An antibody Fv against the bacterial alkylphosphonate utilization protein PhnA

The target, PhnA: MLRAFFYNGAHFPSQQDPIMSNTDDNDTRTVRDSNGNPLANGDSVQLIKDLKVKGTSVTLKRGTIAKNIRLTDDDEEIECNVEKVKGLVLKTAFLKKV

The starting Fv, numbered sequentially along each chain: VH: EVQLVESGGGLVQPGGSLRLSCAASGFTIDEYLINWVRQAPGKGLEWVSWILIGFNAIYYADSVKGRFTISRDNAKNSLSLQMNSLRDEDTAVYYCARVLGVGPYGGMDVWGQGTTVTVSS VL: DIQMTQSPSSVSASVGDRVTITCRASQGIDKSLAWYQQKPGKAPKFLIYARRNLHSGVPSRFSGSGSGTDFTLTISSLQPEDFATYYCLQSDEMPYTFGGGTKVEIK

Predicted structure:
Amino acid sequence: MLRAFFYNGAHFPSQQDPIMSNTDDNDTRTVRDSNGNPLANGDSVQLIKDLKVKGTSVTLKRGTIAKNIRLTDDDEEIECNVEKVKGLVLKTAFLKKV
Amino acid sequence: EVQLVESGGGLVQPGGSLRLSCAASGFTIDEYLINWVRQAPGKGLEWVSWILIGFNAIYYADSVKGRFTISRDNAKNSLSLQMNSLRDEDTAVYYCARVLGVGPYGGMDVWGQGTTVTVSS
Amino acid sequence: DIQMTQSPSSVSASVGDRVTITCRASQGIDKSLAWYQQKPGKAPKFLIYARRNLHSGVPSRFSGSGSGTDFTLTISSLQPEDFATYYCLQSDEMPYTFGGGTKVEIK
């Protein structure tokens, strides 16, 4: 499973089917960090382990702060900025809210 | 709107040097991963270098390593490719391209029109 | 390095024909494959990413499939504006490598 990758497209390619779900919106879409804390747009998170950025030789080190997170349609991922770089997608299992 | 423009190509002798520029508009270049890609006359595409400005991470293909150097000018929203010790096989159209993603979502979504480098005696 | 072997090197086809282009990786690249179209004198145009996802504005007659090592680009009904050279690109690991290209010529 991918842990970190770079993607700056407007729409993630594995967007779920058009099951225009009657699923409960807020409860089923709560994005949580590795400790279960809820995450929201604009939060900052910290990496709890080193993450290799797929397809590059860049490794984001444990302790790195990712700022200005943005929630996606996937509740196990966030898009974020690290320094000036945007479009980093990180799995929430490797993050803690700061 | 979103554009990349290469410049600085020309005719140069073997062993000579050229400096190419890649200027971005409609987006901030240091927020993205940028590739240089070249195409020799009548040939296919060849990746030359990869830069992620925000992490100061730069990588070169073996064929150009040690001869080509990328630098950036954040004030000008541009990159430069300094090409030294040029060889006949460096003759190509040079493109800079903005990377949409790498790995499973890989691709370059914005390309410049290219600038031509001819290395000839 | 991952070699990308693209076939055929060229194909002549008539308007309305179905055209299939293949790309084979020298090792597994999962779904990390993109397709580009290039017309003479122009920069490459992004067609498909993640083996099968059409980039914005790409006509639906283009489709992609495959995984692992074997990938295809299909044009379901060839149009006059589709004559071009097509390239695959792997982005699974550096150095990123292109296939050798397939020139599609209108008969």

All structures and binding effects described here are computed predictions, not experimental measurements.

The first design makes the heavy-chain replacement G101E in CDR-H3, where glycine only grazes target F6 and Y7. Bearing G101E, the binder is predicted to bind more strongly. The pose shifts, giving up contacts with target Y7 and N8, and the glutamate lies against target E79, G87 and V89. Heavy-chain V102 gains a backbone hydrogen bond to target G87, and light-chain K31 a salt bridge to target D74. These gains probably outweigh the repulsion from target E79. This design becomes the parent sequence.

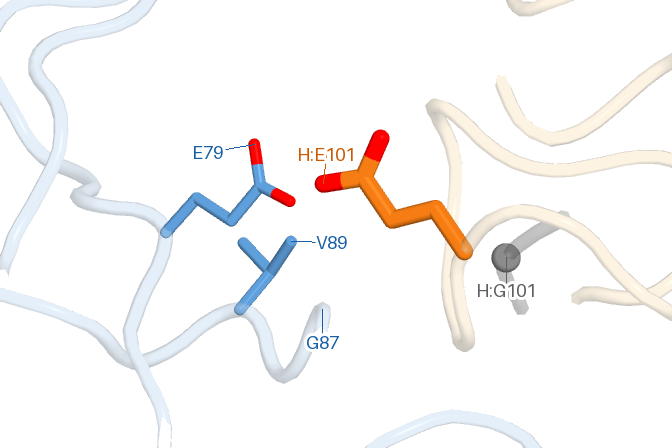
Heavy-chain G101E beside target E79, G87 and V89, with the old residue gray, the new one orange and the target's residues blue. The close-ups each come from a single predicted structure, whose polar contacts are dashed; some don't hold up in repeat predictions, and the text doesn't count them.

Heavy-chain L52A shortens a CDR-H2 leucine that rests on target V85. Given L52A, the model would expect greatly diminished binding. No reliable pose emerges, but alanine is plausibly too short to preserve the hydrophobic contact.

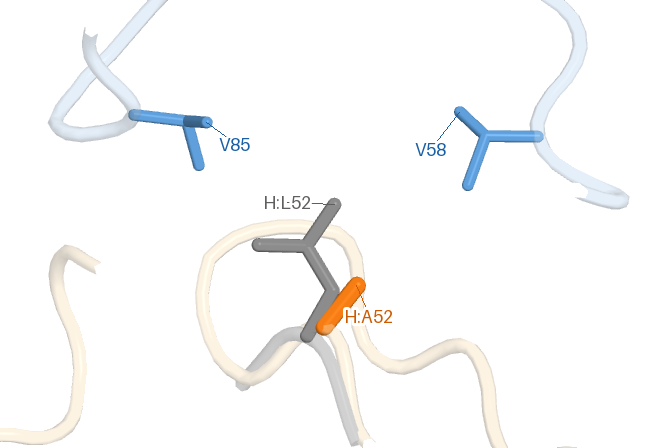
Heavy-chain L52A with target V58 and V85.

Heavy-chain P104S replaces a CDR-H3 proline that brushes target E77 and V89. The takeaway is that predicted binding improves. Serine only skims target V89, so the contacts do not explain the gain, though a freer backbone may help. P104S joins G101E in the parent sequence.

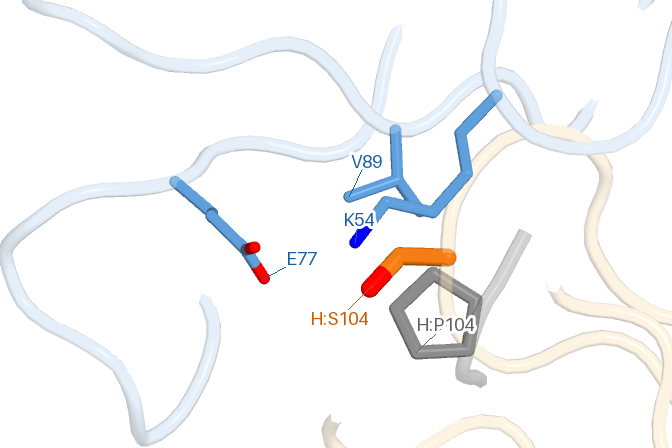
Heavy-chain P104S with target K54, E77 and V89.

Heavy-chain L52F+L100V changes the leucine on target V85 and a CDR-H3 leucine that has no lasting target contact. Due to this pair, the modelled interaction is severely undermined, and the binder cannot be placed with confidence. Phenylalanine may crowd target V85, but either replacement could be responsible.

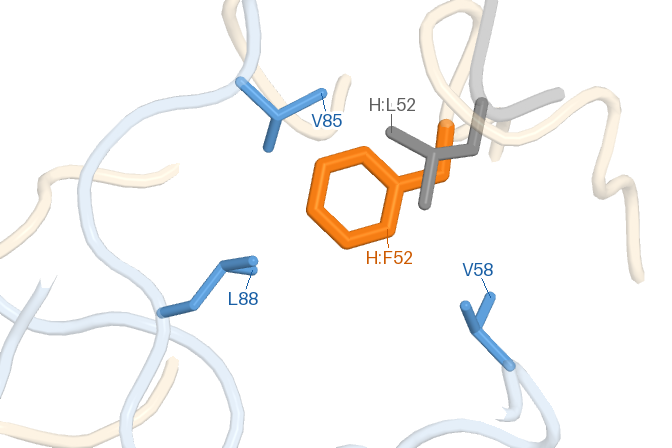
Heavy-chain L52F with target V58, V85 and L88.

Heavy-chain V102K puts a positive charge in CDR-H3, replacing a valine that holds no steady contact in the current parent sequence. Bearing V102K, the binder is expected to bind far less strongly. In a shifted pose, lysine lies against target E79 but also near target R70. Repulsion from the arginine and the cost of partly burying a charge are likely causes.

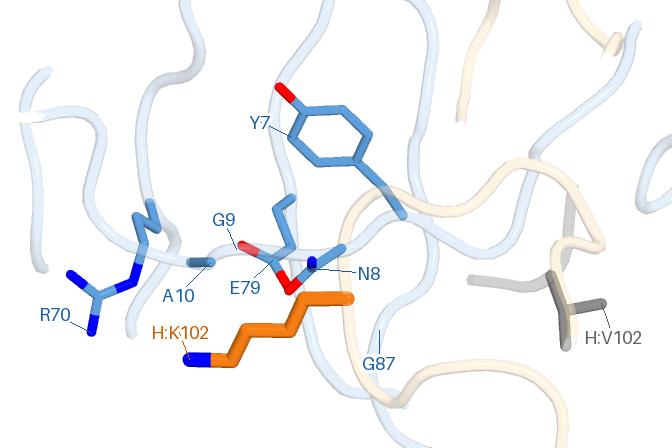
Heavy-chain V102K with target residues including R70, E79 and G87.

Light-chain D92E lengthens a CDR-L3 aspartate that forms a salt bridge with target K54. Given D92E, the model would expect essentially unaltered binding. The pose moves, and glutamate loses the bridge and merely grazes target G55. Target E77 loses a hydrogen bond from heavy-chain Y105 but also escapes the like charge of light-chain D30, so the effects may cancel. The parent sequence keeps aspartate.

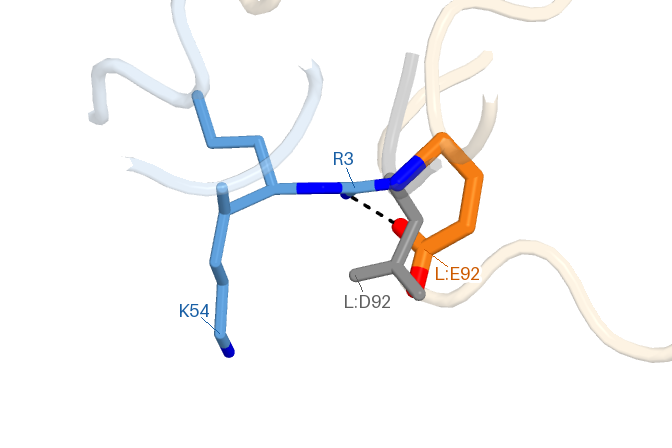
Light-chain D92E with target R3 and K54.

Heavy-chain F55W enlarges a CDR-H2 ring that sits among target V58, L60, V82, V85 and L88. Here, predicted binding deteriorates sharply. Tryptophan keeps those neighbours, reaches target V53 and hydrogen-bonds to the backbone of target V82. However, the pose shifts and heavy-chain D30 loses its salt bridge to target K84. The larger ring seems to fit only at the expense of the surrounding interface.

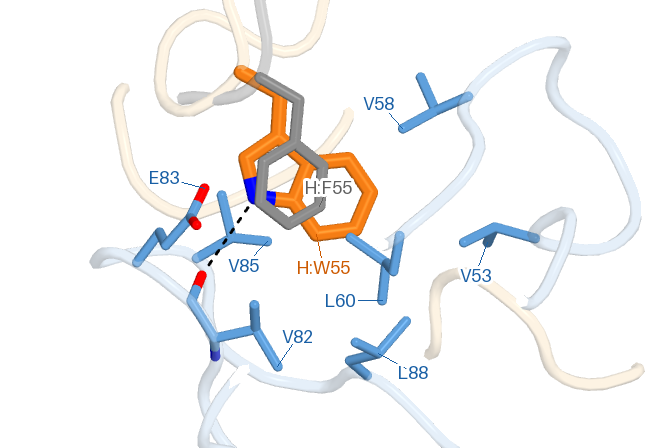
Heavy-chain F55W with target V53, V58, L60, V82, V85 and L88.

Heavy-chain G54N adds a side chain in CDR-H2, where glycine lightly touches target V85. Due to G54N, the computed interaction is greatly weakened. Asparagine hydrogen-bonds to the backbone of target K84, while that lysine's salt bridge to heavy-chain D30 disappears. The exchange may be a poor one, or the loop may need the backbone freedom of glycine.

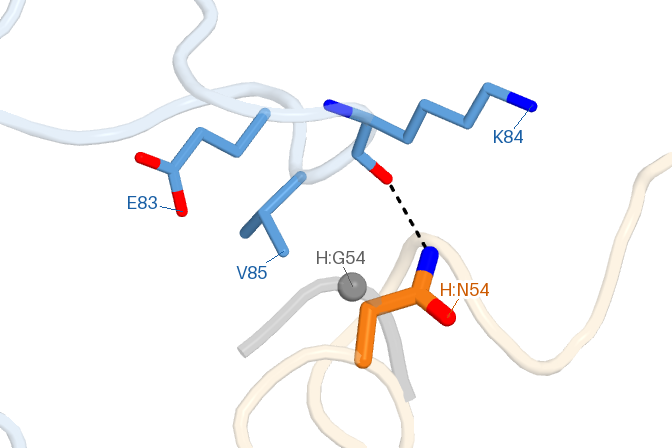
Heavy-chain G54N with target E83, K84 and V85.

Heavy-chain F55I+V102L replaces the ring on the target's valine and leucine patch, together with the CDR-H3 valine that lacks a regular partner. Bearing both, the binder is predicted to bind much less strongly. There is no dependable pose to inspect. Isoleucine may cover the patch poorly, although this design alone cannot separate the two effects.

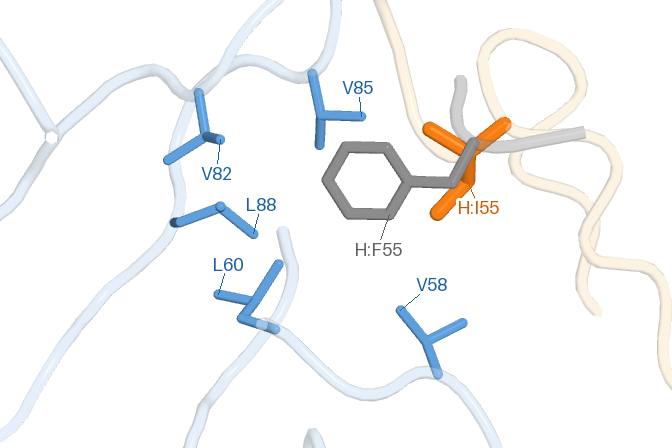
Heavy-chain F55I with target V58, L60, V82, V85 and L88.

Heavy-chain L100A trims a CDR-H3 leucine with no persistent target contact. Given L100A, the model would expect diminished binding. Alanine has no such contact either, so the interface offers no explanation. Leucine perhaps supports the shape of the loop.

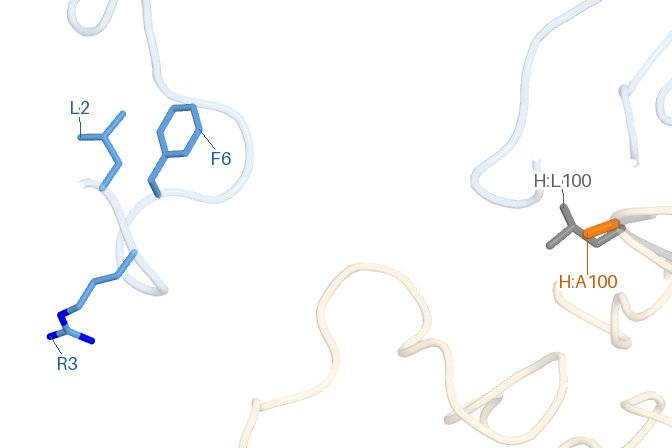
Heavy-chain L100A with target L2, R3 and F6.

Heavy-chain Y32L+A57V alters a CDR-H1 tyrosine that brushes target K86 and a CDR-H2 alanine that brushes target V58. The upshot is a steep fall in predicted binding. With no trustworthy pose and two changes at once, the cause remains unresolved.

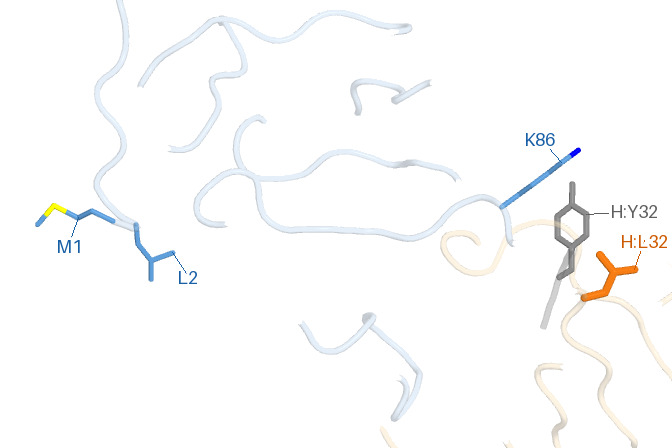
Heavy-chain Y32L with target M1, L2 and K86.

Light-chain D30Y replaces a CDR-L1 aspartate that forms a salt bridge with target K54 and lies near the like charge of target E77. Due to D30Y, the modelled interaction is undermined. Tyrosine hydrogen-bonds to target E77, but this apparently does not repay the lost charge pair.

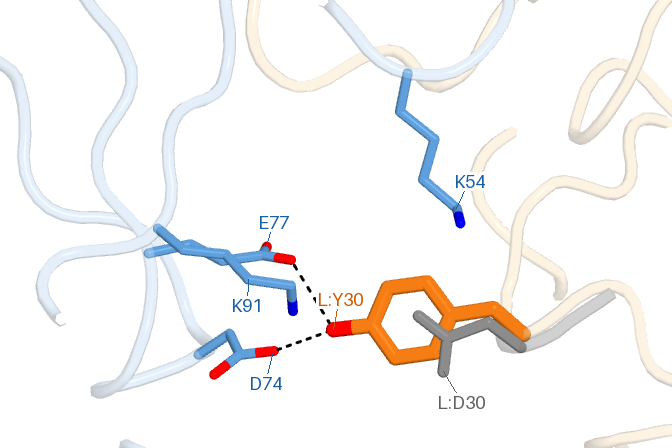
Light-chain D30Y with target K54, D74, E77 and K91.

Heavy-chain E31G + light-chain D92T removes two acids. The CDR-H1 glutamate holds target K86 through packing, a salt bridge and a backbone hydrogen bond, while the aspartate pairs with target K54. Bearing these replacements, the binder is expected to bind far more weakly. Glycine keeps only the backbone bond, and threonine just reaches target G55. Losing both salt bridges is a likely cause, though the share of each is unknown.

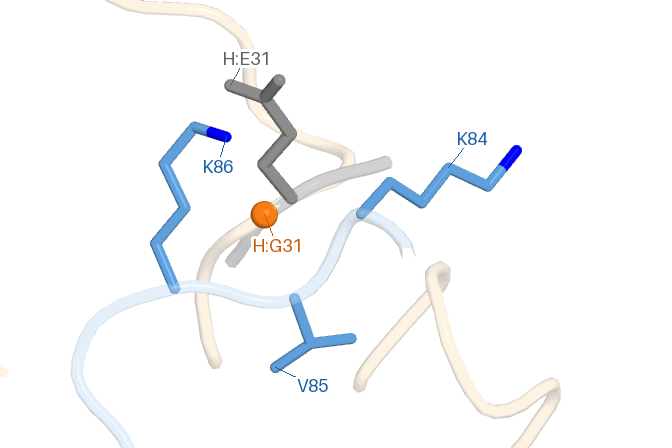
Heavy-chain E31G with target K84, V85 and K86.

Heavy-chain W50Y + light-chain S56V changes a CDR-H2 tryptophan lying on target T56 and a CDR-L2 serine with no stable target contact. Given this pair, the model would expect reduced binding. Tyrosine still meets target T56 and adds hydrogen bonds to target S57, while valine remains unengaged. The new bonds may not compensate for the smaller ring, but an indirect effect of the valine cannot be excluded.

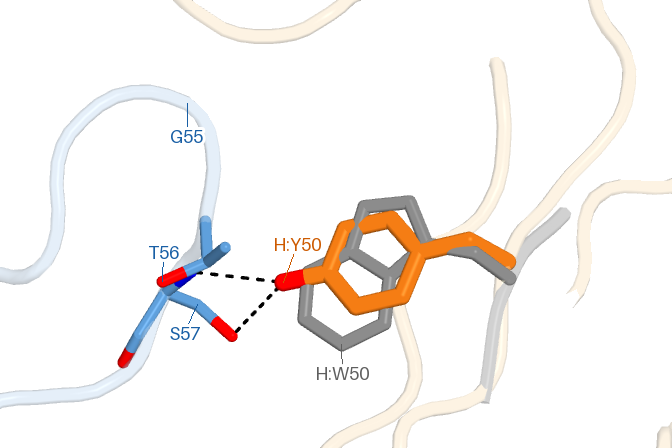
Heavy-chain W50Y with target G55, T56 and S57.

Heavy-chain E101F+V102L replaces the CDR-H3 glutamate near the like charge of target E79, along with the adjacent valine, which has no steady partner. The takeaway is that predicted binding improves greatly. In a shifted pose, phenylalanine lies across target E79, G87 and V89. Leucine nestles against target V53, T56 and L88 and forms backbone hydrogen bonds with target G87 and V89. Heavy-chain S104 gains a hydrogen bond to target E77, while heavy-chain F55 releases target L88. Relief of repulsion and fuller packing probably both contribute, though neither replacement can be credited alone. Both enter the parent sequence.

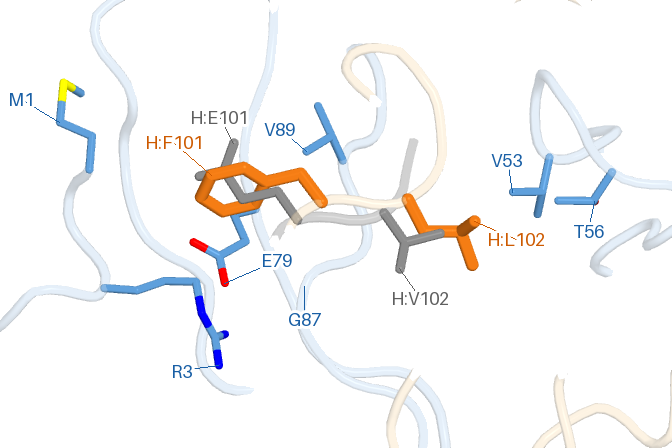
Heavy-chain E101F+V102L with target V53, T56, E79, G87 and V89.

The best design therefore differs from the start by heavy-chain G101F+V102L+P104S. It is predicted to bind far better than the starting Fv, and its interface is modelled with confidence.

Its sequence is: VH: EVQLVESGGGLVQPGGSLRLSCAASGFTIDEYLINWVRQAPGKGLEWVSWILIGFNAIYYADSVKGRFTISRDNAKNSLSLQMNSLRDEDTAVYYCARVLFLGSYGGMDVWGQGTTVTVSS VL: DIQMTQSPSSVSASVGDRVTITCRASQGIDKSLAWYQQKPGKAPKFLIYARRNLHSGVPSRFSGSGSGTDFTLTISSLQPEDFATYYCLQSDEMPYTFGGGTKVEIK

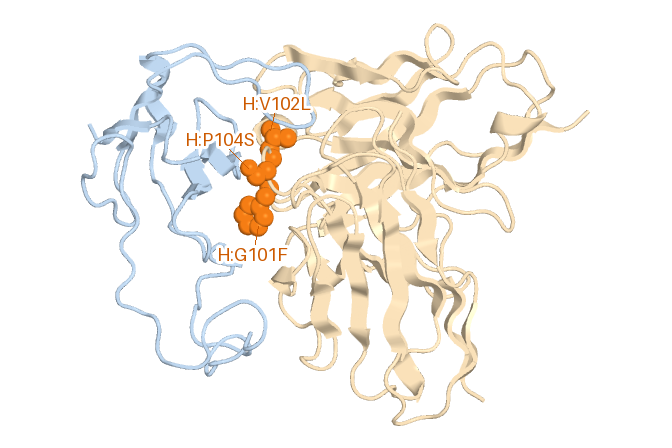
The whole final complex, with the target pale blue, the binder pale orange and the side chains of heavy-chain G101F+V102L+P104S as orange spheres.

Against PhnA, the predictions favor a hydrophobic centre with closely fitted side chains. In CDR-H3, this means an aromatic ring at heavy-chain position 101 together with leucine at 102, whose backbone pairs with target G87 and V89. Heavy-chain S104 and Y105 supply hydrogen bonds to target E77. In CDR-H2, it means heavy-chain W50 on target T56, heavy-chain L52 on target V85, and heavy-chain F55 on target V58, L60, V82 and V85, with glycine kept at heavy-chain position 54.

Around that centre, the predictions favor complementary charges. Heavy-chain D30 and E31 meet target K84 and K86, light-chain D30 and D92 meet target K54, and light-chain K31 meets target D74 and E77. Glutamate is tolerated at light-chain position 92. The predictions argue against removing the acids that face these lysines, placing lysine at heavy-chain position 102, trimming heavy-chain L52 or L100 to alanine, or enlarging heavy-chain F55. They also disfavor a new hydrogen bond gained at the price of an existing salt bridge.